The target is a DUF2513 domain-containing protein from an unclassified Pseudovibrio, and the sequence shown may be a single domain of it.

Target sequence: MQKLANKRDMDLVRDLLLKIESGEKVFEITSDEESAILGCDPIGMSQEEAHKLEYHLRLLDDAGLIVGLSIAGGGHVYIERISWAGHDFLDSVRDEEIWKKTKEGATKIGGFTVEMLTGIAKAFLKIKAKELLGVEL

The binder is a helical minibinder of 64 residues.

Starting design: MSEDERLLIEAYKDAKIYKRIAEEEGSPEKARALKERFFRYFRLRLSSPKSIFILKLIFKKVFN

The predicted pose of the binder on its target:
């Protein structure tokens, strides 16, 4: 049972997309062990954490949520921008209360795909829109 | 293809990535450190002096 690589961490997915949306194009995923070998200042990252982060960045690229992922030796990452689909997902789950309810709903349904999470989040957004604007979406 | 040859192909690709990252940095000192980090990463993995010489040529060609 591998804790690091086998499981999508949707909180991490959301956090990464928020950072990329904010304009962060460069990430460092260098473990403290690799930093020591390279003679660089460590960033406080274990090998397990570095692997988890790389895995999720590749998942975001595979899912089409980001554009222009490049991972270089030594642990540096460049990302050109968030994609349209990435914006759409993030807009549905940006609100902390919506995200919390979305995760609770996904747990009850047993579905944690991007499509499923987006659908659940959009259902809660329709309720919020009705409360704020009086519009049925 | 030898391991050094595979690493040098990767190094050429990665040099371009590091160049782009260095261009995003506002600090010349940070940009230089990134380029040195790229070089050290591959320098430590290459096994032959010929391959290390080629790495130096890649560095010069990409980073000017």
């Amino acid at each position: 049972m591998q804790k690091l690589a086998n499981k999508r961490d949707m909180d991490l997915v959301r956090d990464l997309l928020l950072k990329i949306e904010s304009g962060e194009k460069v990430f460092e995923i260098t473990s403290d062990e690799e930093s020591a070998i390279l003679g660089c200042d460590p960033i406080g990252m274990s090998q397990e954490e570095a692997h988890k982060l790389e895995y999720h960045l590749r998942l975001l690229d595979d899912a089409g949520l980001i554009v222009g992922l490049s991972i270089a030796g030594g642990g540096h990452v460049y990302i050109e921008r968030i994609s349209w689909a990435g914006h759409d997902f993030l807009d549905s789950v940006r609100d902390e209360e919506i995200w919390k309810k979305t995760k609770e709903g996904a747990t009850k349904i047993g579905g944690f795909t991007v499509e499923m999470l987006t659908g659940i989040a959009k259902a809660f957004l329709k309720i919020k829109a009705k409360e704020l604007l009086g519009v049925e979406l | 293809m030898s391991e050094d040859e595979r690493l040098l192909i990767e190094a050429y690709k990665d040099a371009k990535i590091y160049k782009r990252i260095a261009e995003e940095e506002g600090s010349p000192e940070k940009a230089r450190a990134l380029k040195e980090r790229f070089f050290r990463y591959f320098r430590l993995r290459l096994s032959s002096p010929k391959s290390i010489f080629i790495l130096k040529l890649i560095f010069k060609k990409v980073f000017n």

The site on the target has two neighboring parts. One is a strand surface made of V26, S70 to A72 and G75 to Y78, with K25 at its edge and a glycine turn at G73 and G74. The other takes in T30, a helical stretch from E34 to L38 and the loop from G39 to D41. At the start, the binder's first helix lays D14, I17, Y18, R20 and I21 along the strands, while its second brings L34, R37, R40, Y41, L44 and R45 to the turn, helix and loop. All structures and binding effects described here are computed, and none has been measured.

## Step 1: R20K and E24A

Once R20K and E24A are introduced in the first helix, the binder is predicted to be neither tighter nor weaker. Lysine rests against the target's Y78 as arginine did, and alanine gives up only glancing contact with the target's K25, V26 and Y78. Little changes at the interface, and the starting design is retained.

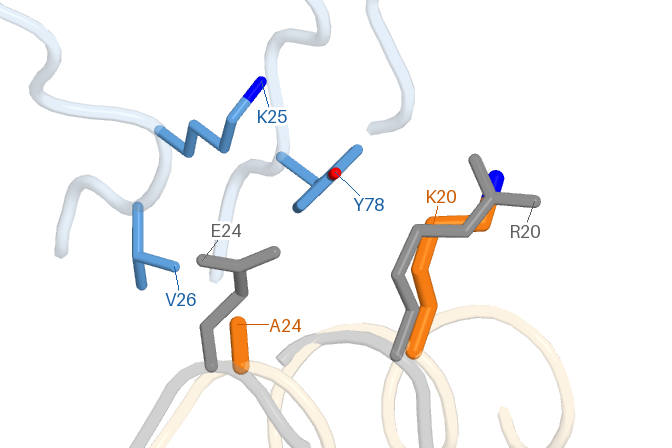
R20K and E24A near the target's K25, V26 and Y78, with old side chains in gray, new ones in orange and target residues in blue. Each close-up shows one of several predicted models, with close polar atoms joined by dashes; the text follows the consensus of the predictions, so the two can differ.

## Step 2: L57K

For L57K, predicted binding is flat. This position in the third helix makes no lasting contact with the target as either residue, which probably explains why the added charge is tolerated. The swap is not kept.

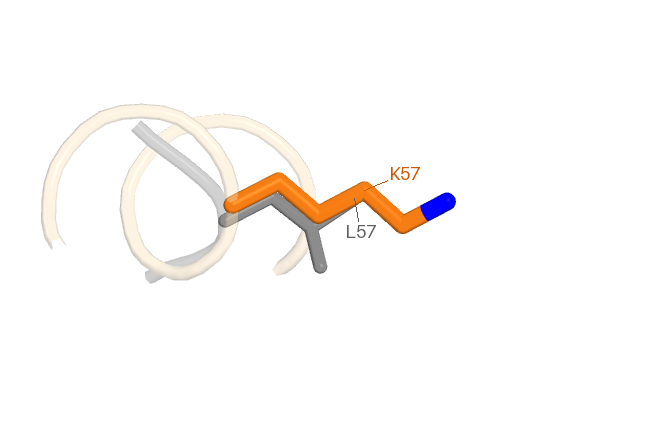
L57K, with no target residue close enough to be drawn.

## Step 3: A22I

With A22I, predicted affinity improves, and the variant becomes the best design so far. Neither residue at this first-helix position engages the target, but the binder's nearby E25 now touches the target's V26. The larger side chain may act indirectly, by adjusting how the helix sits.

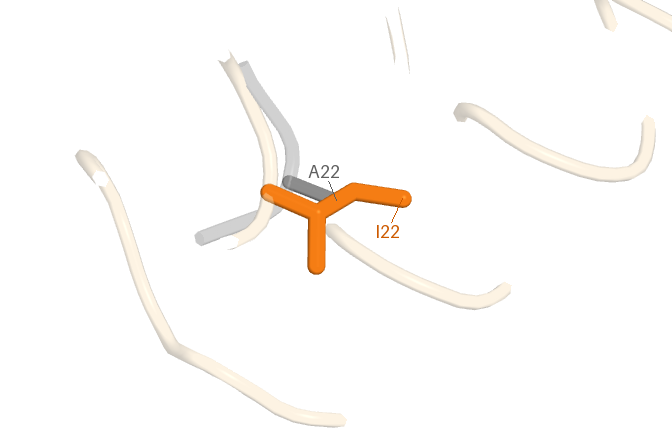
A22I, with no target residue in drawing range.

## Step 4: I21D and R40I

The binder bearing I21D and R40I falls far below the best design so far in predicted binding, and is discarded. It has no reliably modelled placement on the target. I21 had nestled among the target's V26, H76 and Y78, a largely nonpolar patch where a carboxylate should be costly to bury. R40 had hydrogen-bonded to the backbone of the target's L38, which an isoleucine side chain cannot do. Either swap could be responsible.

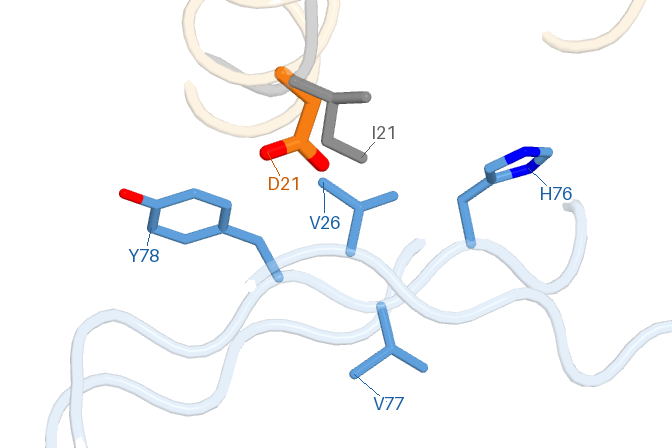
I21D overlaid on the earlier design's pose, beside the target's V26, H76, V77 and Y78.

## Step 5: R32K

R32K is predicted to do essentially nothing to binding. It keeps the positive charge at a second-helix position that stays clear of the target before and after, and it is not carried forward.

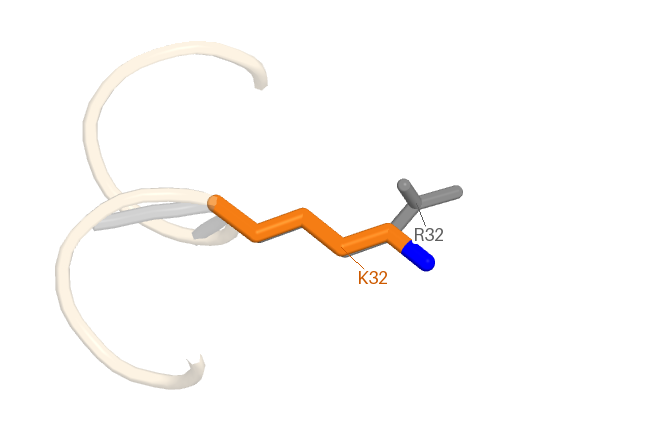
R32K, with no target residue near enough to show.

## Step 6: I21L

Once I21L is introduced, the binder is predicted to be weaker, so isoleucine stays. Leucine meets the same target residues, V26, H76 and Y78. Elsewhere, the binder's R37 gains a hydrogen bond to the target's H76, while its E25 loses touch with the target's V26. Since the two side chains are isomers, shape is the likely issue: this patch may prefer branching close to the backbone.

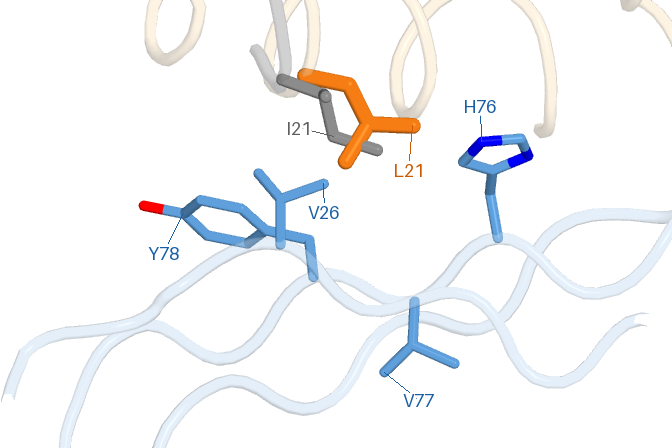
I21L beside the target's V26, H76, V77 and Y78.

## Step 7: L34Q, R37H, Y41Q and R45Y

For L34Q, R37H, Y41Q and R45Y together, predicted binding is sharply down, and the set is dropped. No trustworthy complex emerges. The swaps replace much of the second helix's binding face: L34 lay against the target's H76, Y41 covered its L38 and glycine turn, and R37 and R45 formed salt bridges with its E28 and E34, respectively. Both nonpolar cover and charge pairing are disturbed, and their shares cannot be separated.

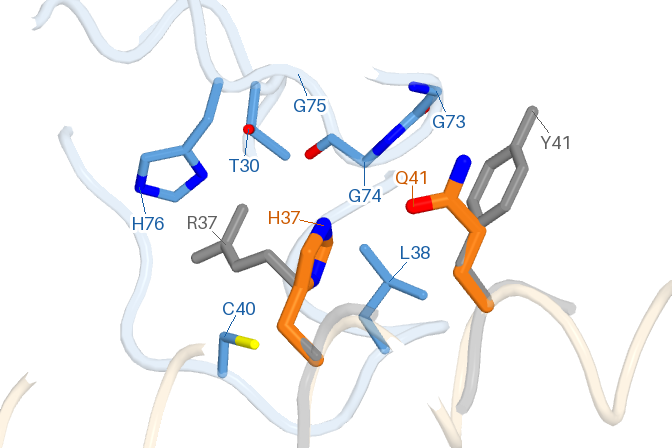
R37H and Y41Q overlaid on the earlier design's pose, with the target's T30, L38, C40 and G73 to H76.

## Step 8: D14H, I21A, E25F and Y41T

With D14H, I21A, E25F and Y41T, predicted affinity is severely compromised, and none is kept. The binder's position again becomes uncertain. D14 had hydrogen-bonded to the backbone of the target's G73, and E25 had touched its V26. Alanine and threonine are much smaller than the I21 and Y41 they replace, so they plausibly leave gaps over the strands and turn, though no swap is tested alone.

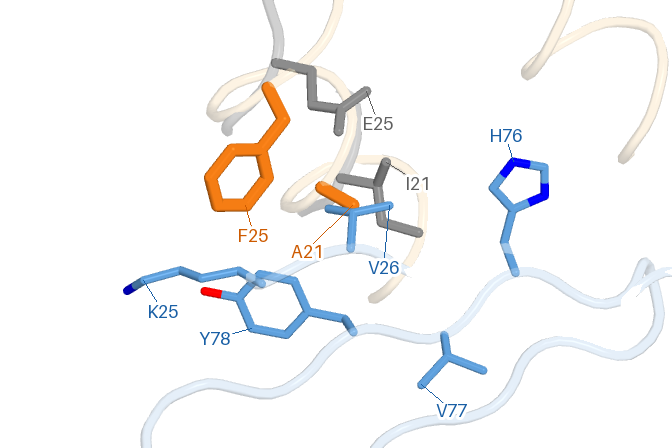
I21A and E25F overlaid on the earlier design's pose, near the target's K25, V26 and H76 to Y78.

## Step 9: R20K, I21V, E24V and L34M

The binder bearing R20K, I21V, E24V and L34M is predicted to outperform the best design so far, and takes its place. V21 keeps the target's V26 and H76 but no longer reaches its Y78, which K20 still contacts. V24 sits against the target's K25 and V26, where glutamate had met K25 and Y78. M34 takes over leucine's contact with the target's H76.

The binder's arginines also rearrange. R37 leaves the target's E28 and H76 and gains hydrogen bonds to its S35 and the backbone of D41, while R40 adds one to the backbone of the target's G39. Nonpolar cover of the target's V26 and a better grip on its loop may both help, but the credit belongs to the set.

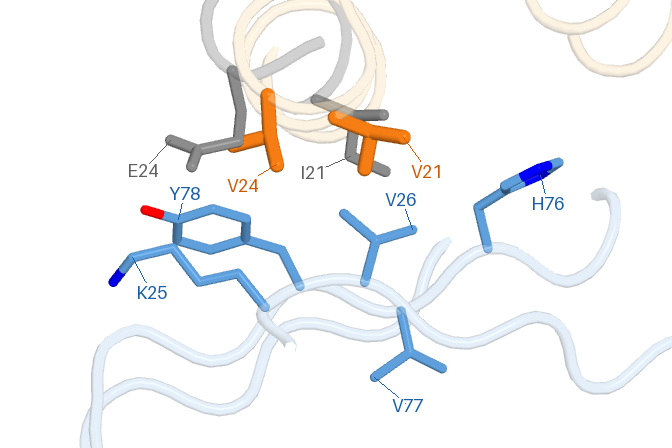
I21V and E24V near the target's K25, V26 and H76 to Y78.

## Step 10: R37Y

R37Y is predicted to reduce binding and is not adopted. The ring lies against the target's T30, L38, C40 and G74 and hydrogen-bonds to the G74 backbone, but arginine's bonds to the target's T30, S35 and D41 are gone. The binder's Y18 also loses its bond to the target's G73. A single hydroxyl seems a poor substitute for a guanidinium group that can serve several acceptors at once.

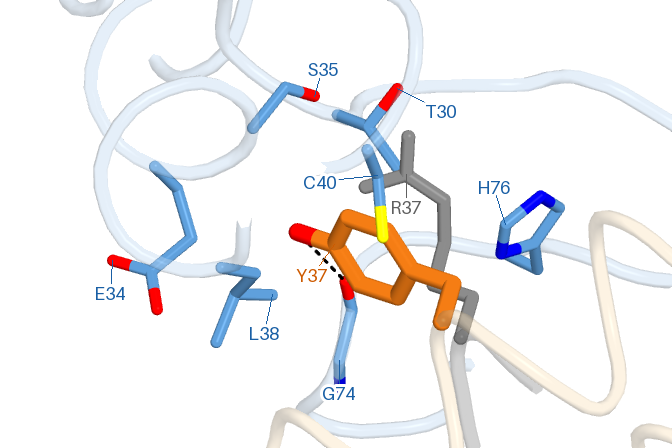
R37Y among the target's T30, E34, S35, L38, C40, G74 and H76.

## Step 11: K16L and F42H

Once K16L and F42H are introduced, the binder is predicted to be tighter, and both are carried forward. Neither position, in the first and second helix respectively, holds contact with the target before or after. The binder's R37 settles against the target's T30, yet its Y18 loses a hydrogen bond to the target's H76, its V21 parts from that histidine, and its R45 loses the salt bridge to the target's E34. These contacts do not explain the gain.

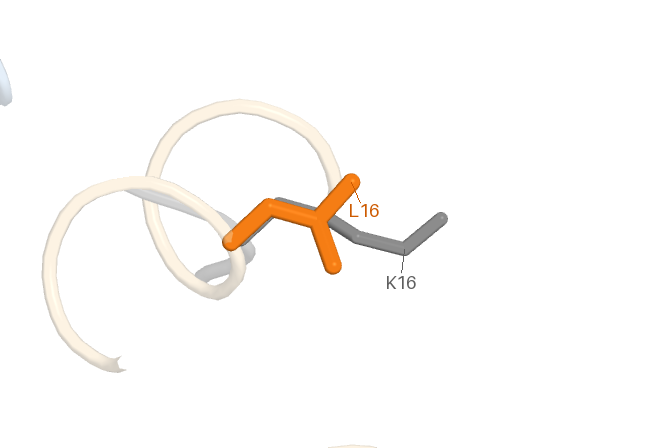
K16L, with no target residue close enough to appear.

## Step 12: I17L

For I17L, predicted binding is steeply down, so isoleucine remains. Leucine keeps the contacts with the target's S70 and A72 and extends to its I71 and Y78. The binder's Y18 regains its hydrogen bond to the target's H76, while R37 loses one to the target's G74 backbone. The contacts hardly account for so large a drop, though leucine's shape may seat the helix less well on the strands.

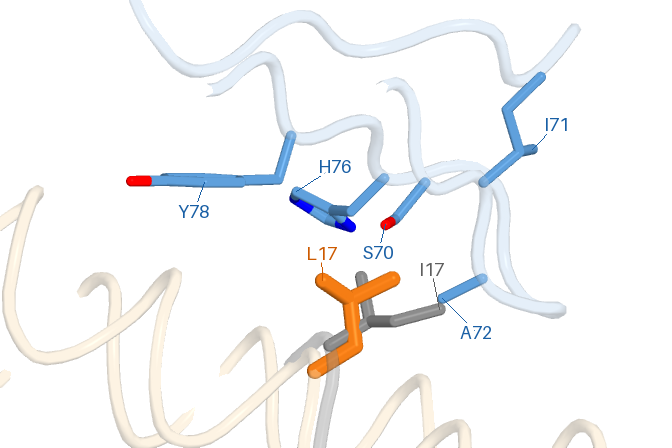
I17L against the target's S70, I71, A72, H76 and Y78.

## Step 13: Y18I and R40L

With Y18I and R40L, predicted affinity is compromised, and the pair is set aside. I18 still meets the target's A72 and H76 but cannot hydrogen-bond to its G73 backbone. L40 only grazes the target's L38 and C40, giving up arginine's bonds to the L38 and G39 backbone. The binder's R37 also loses bonds to the target's T30 and G74. The thinner polar network probably matters, though neither swap is isolated.

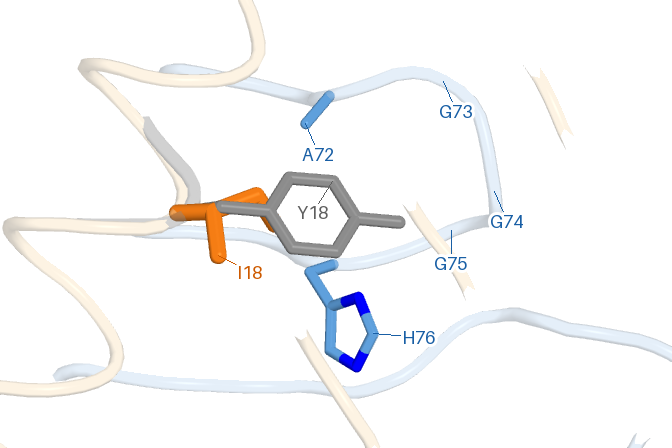
Y18I beside the target's A72 and G73 to H76.

## Step 14: I17M, V24N, R37N and R40E

The binder bearing I17M, V24N, R37N and R40E is predicted to trail the best design so far by a wide margin, and is dropped. Its placement cannot be modelled with confidence. The first two swaps alter nonpolar contacts with the target's S70, A72, K25 and V26. Asparagine is much shorter than R37, and glutamate puts a negative charge where R40 donated hydrogen bonds to the target's backbone. Any of these changes could contribute.

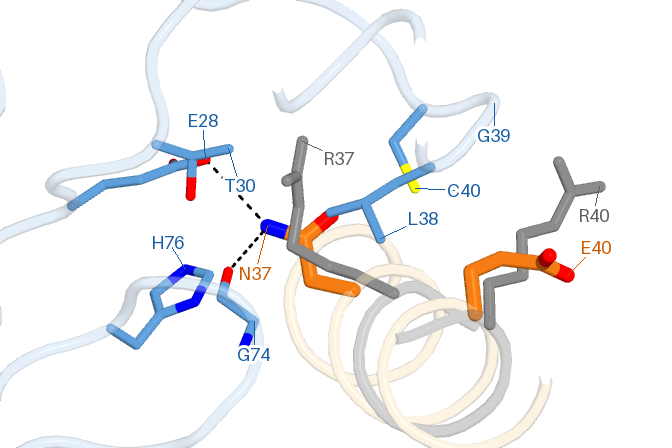
R37N and R40E overlaid on the earlier design's pose, with the target's E28, T30, L38 to C40, G74 and H76.

## Step 15: R37I

R37I is predicted to reduce binding greatly, and arginine is retained. Isoleucine touches only the target's C40, abandoning the hydrogen bonds to its T30 and S35 and to the backbone of D41 and G74. Tyrosine, which offered some reach and a donor group, cost less in step 10, suggesting that this position needs both length and hydrogen bonding.

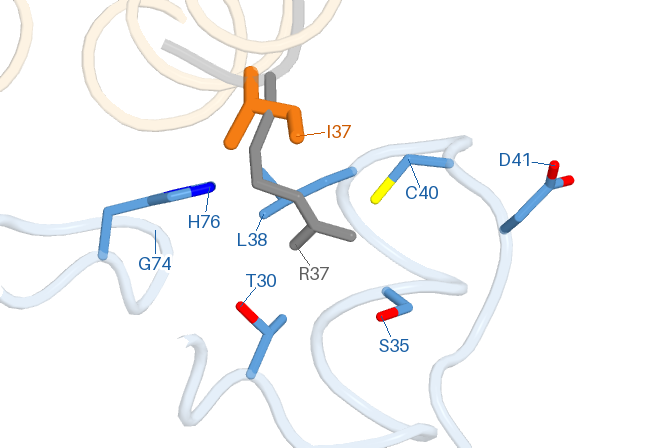
R37I among the target's T30, S35, L38, C40, D41, G74 and H76.

## Step 16: Y18F, K20R, E25I and L44P

Once Y18F, K20R, E25I and L44P are introduced, the binder is predicted to be much weaker, and the set is not kept. F18 touches the target's A72 and G73 but loses H76 and, lacking a hydroxyl, the hydrogen bond to G73. R20 keeps the contact with the target's Y78, while positions 25 and 44 lose contacts that were already faint. The binder's R37 returns to the target's E28 at the expense of its S35 and D41. Proline may also distort the second helix, but the cause is not isolated.

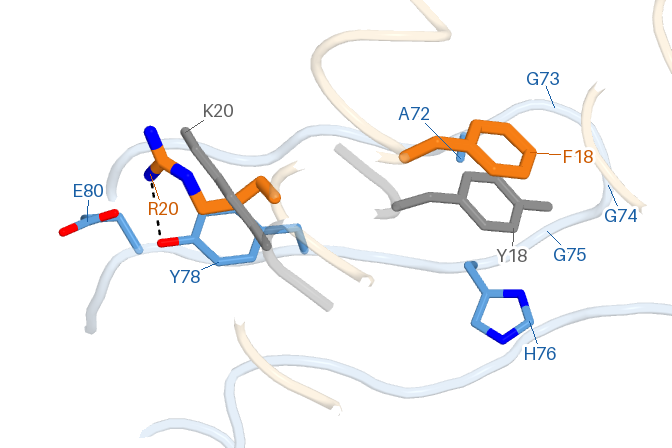
Y18F and K20R near the target's A72, G73 to H76, Y78 and E80.

## What the target wants from a binder

The best design overall comes from step 11. It carries K16L, R20K, I21V, A22I, E24V, L34M and F42H, has a confidently modelled interface, and is predicted to bind far better than the starting design.

Final design: MSEDERLLIEAYKDALIYKKVIEVEGSPEKARAMKERFFRYHRLRLSSPKSIFILKLIFKKVFN

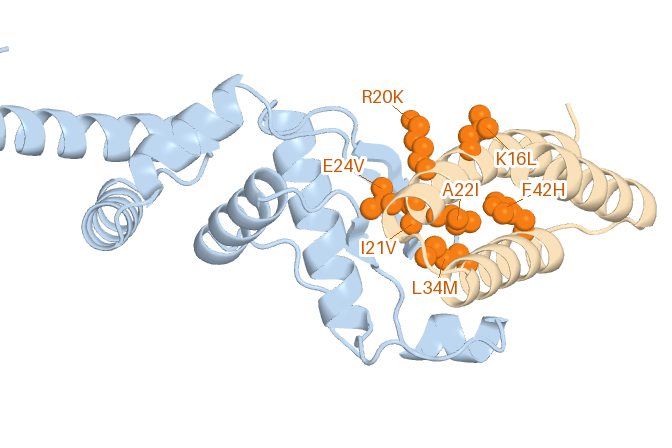
The whole final complex, with the target in pale blue, the binder in pale orange and side chains that differ from the start as orange spheres.

Along the target's strands, the predictions favor beta-branched nonpolar side chains: isoleucine at binder position 17, over S70 and A72, and valine or isoleucine at 21, against V26. Leucine fares worse at both. The best design also places V24 by the target's K25 and V26, M34 on its H76 and K20 on its Y78, although these arrived together and arginine also serves at 20.

At the target's glycine turn and the loop around C40, the predictions favor hydrogen bonds, many of them to backbone. The clearest case is the binder's R37, which links the target's T30, S35, D41 and G74. The best design also keeps D14 and Y18 bonded to the target's G73, R40 bonded to its L38 and G39, and Y41 over its L38 and the turn, though these were only ever changed alongside other swaps.

The predictions argue against shortening R37 or stripping away hydrogen-bond donors and, less certainly, against acidic residues at binder positions 21 and 40 or proline within the second helix. Positions away from the target still deserve attention, since A22I and the pairing of K16L with F42H improve predicted binding without steady contacts of their own.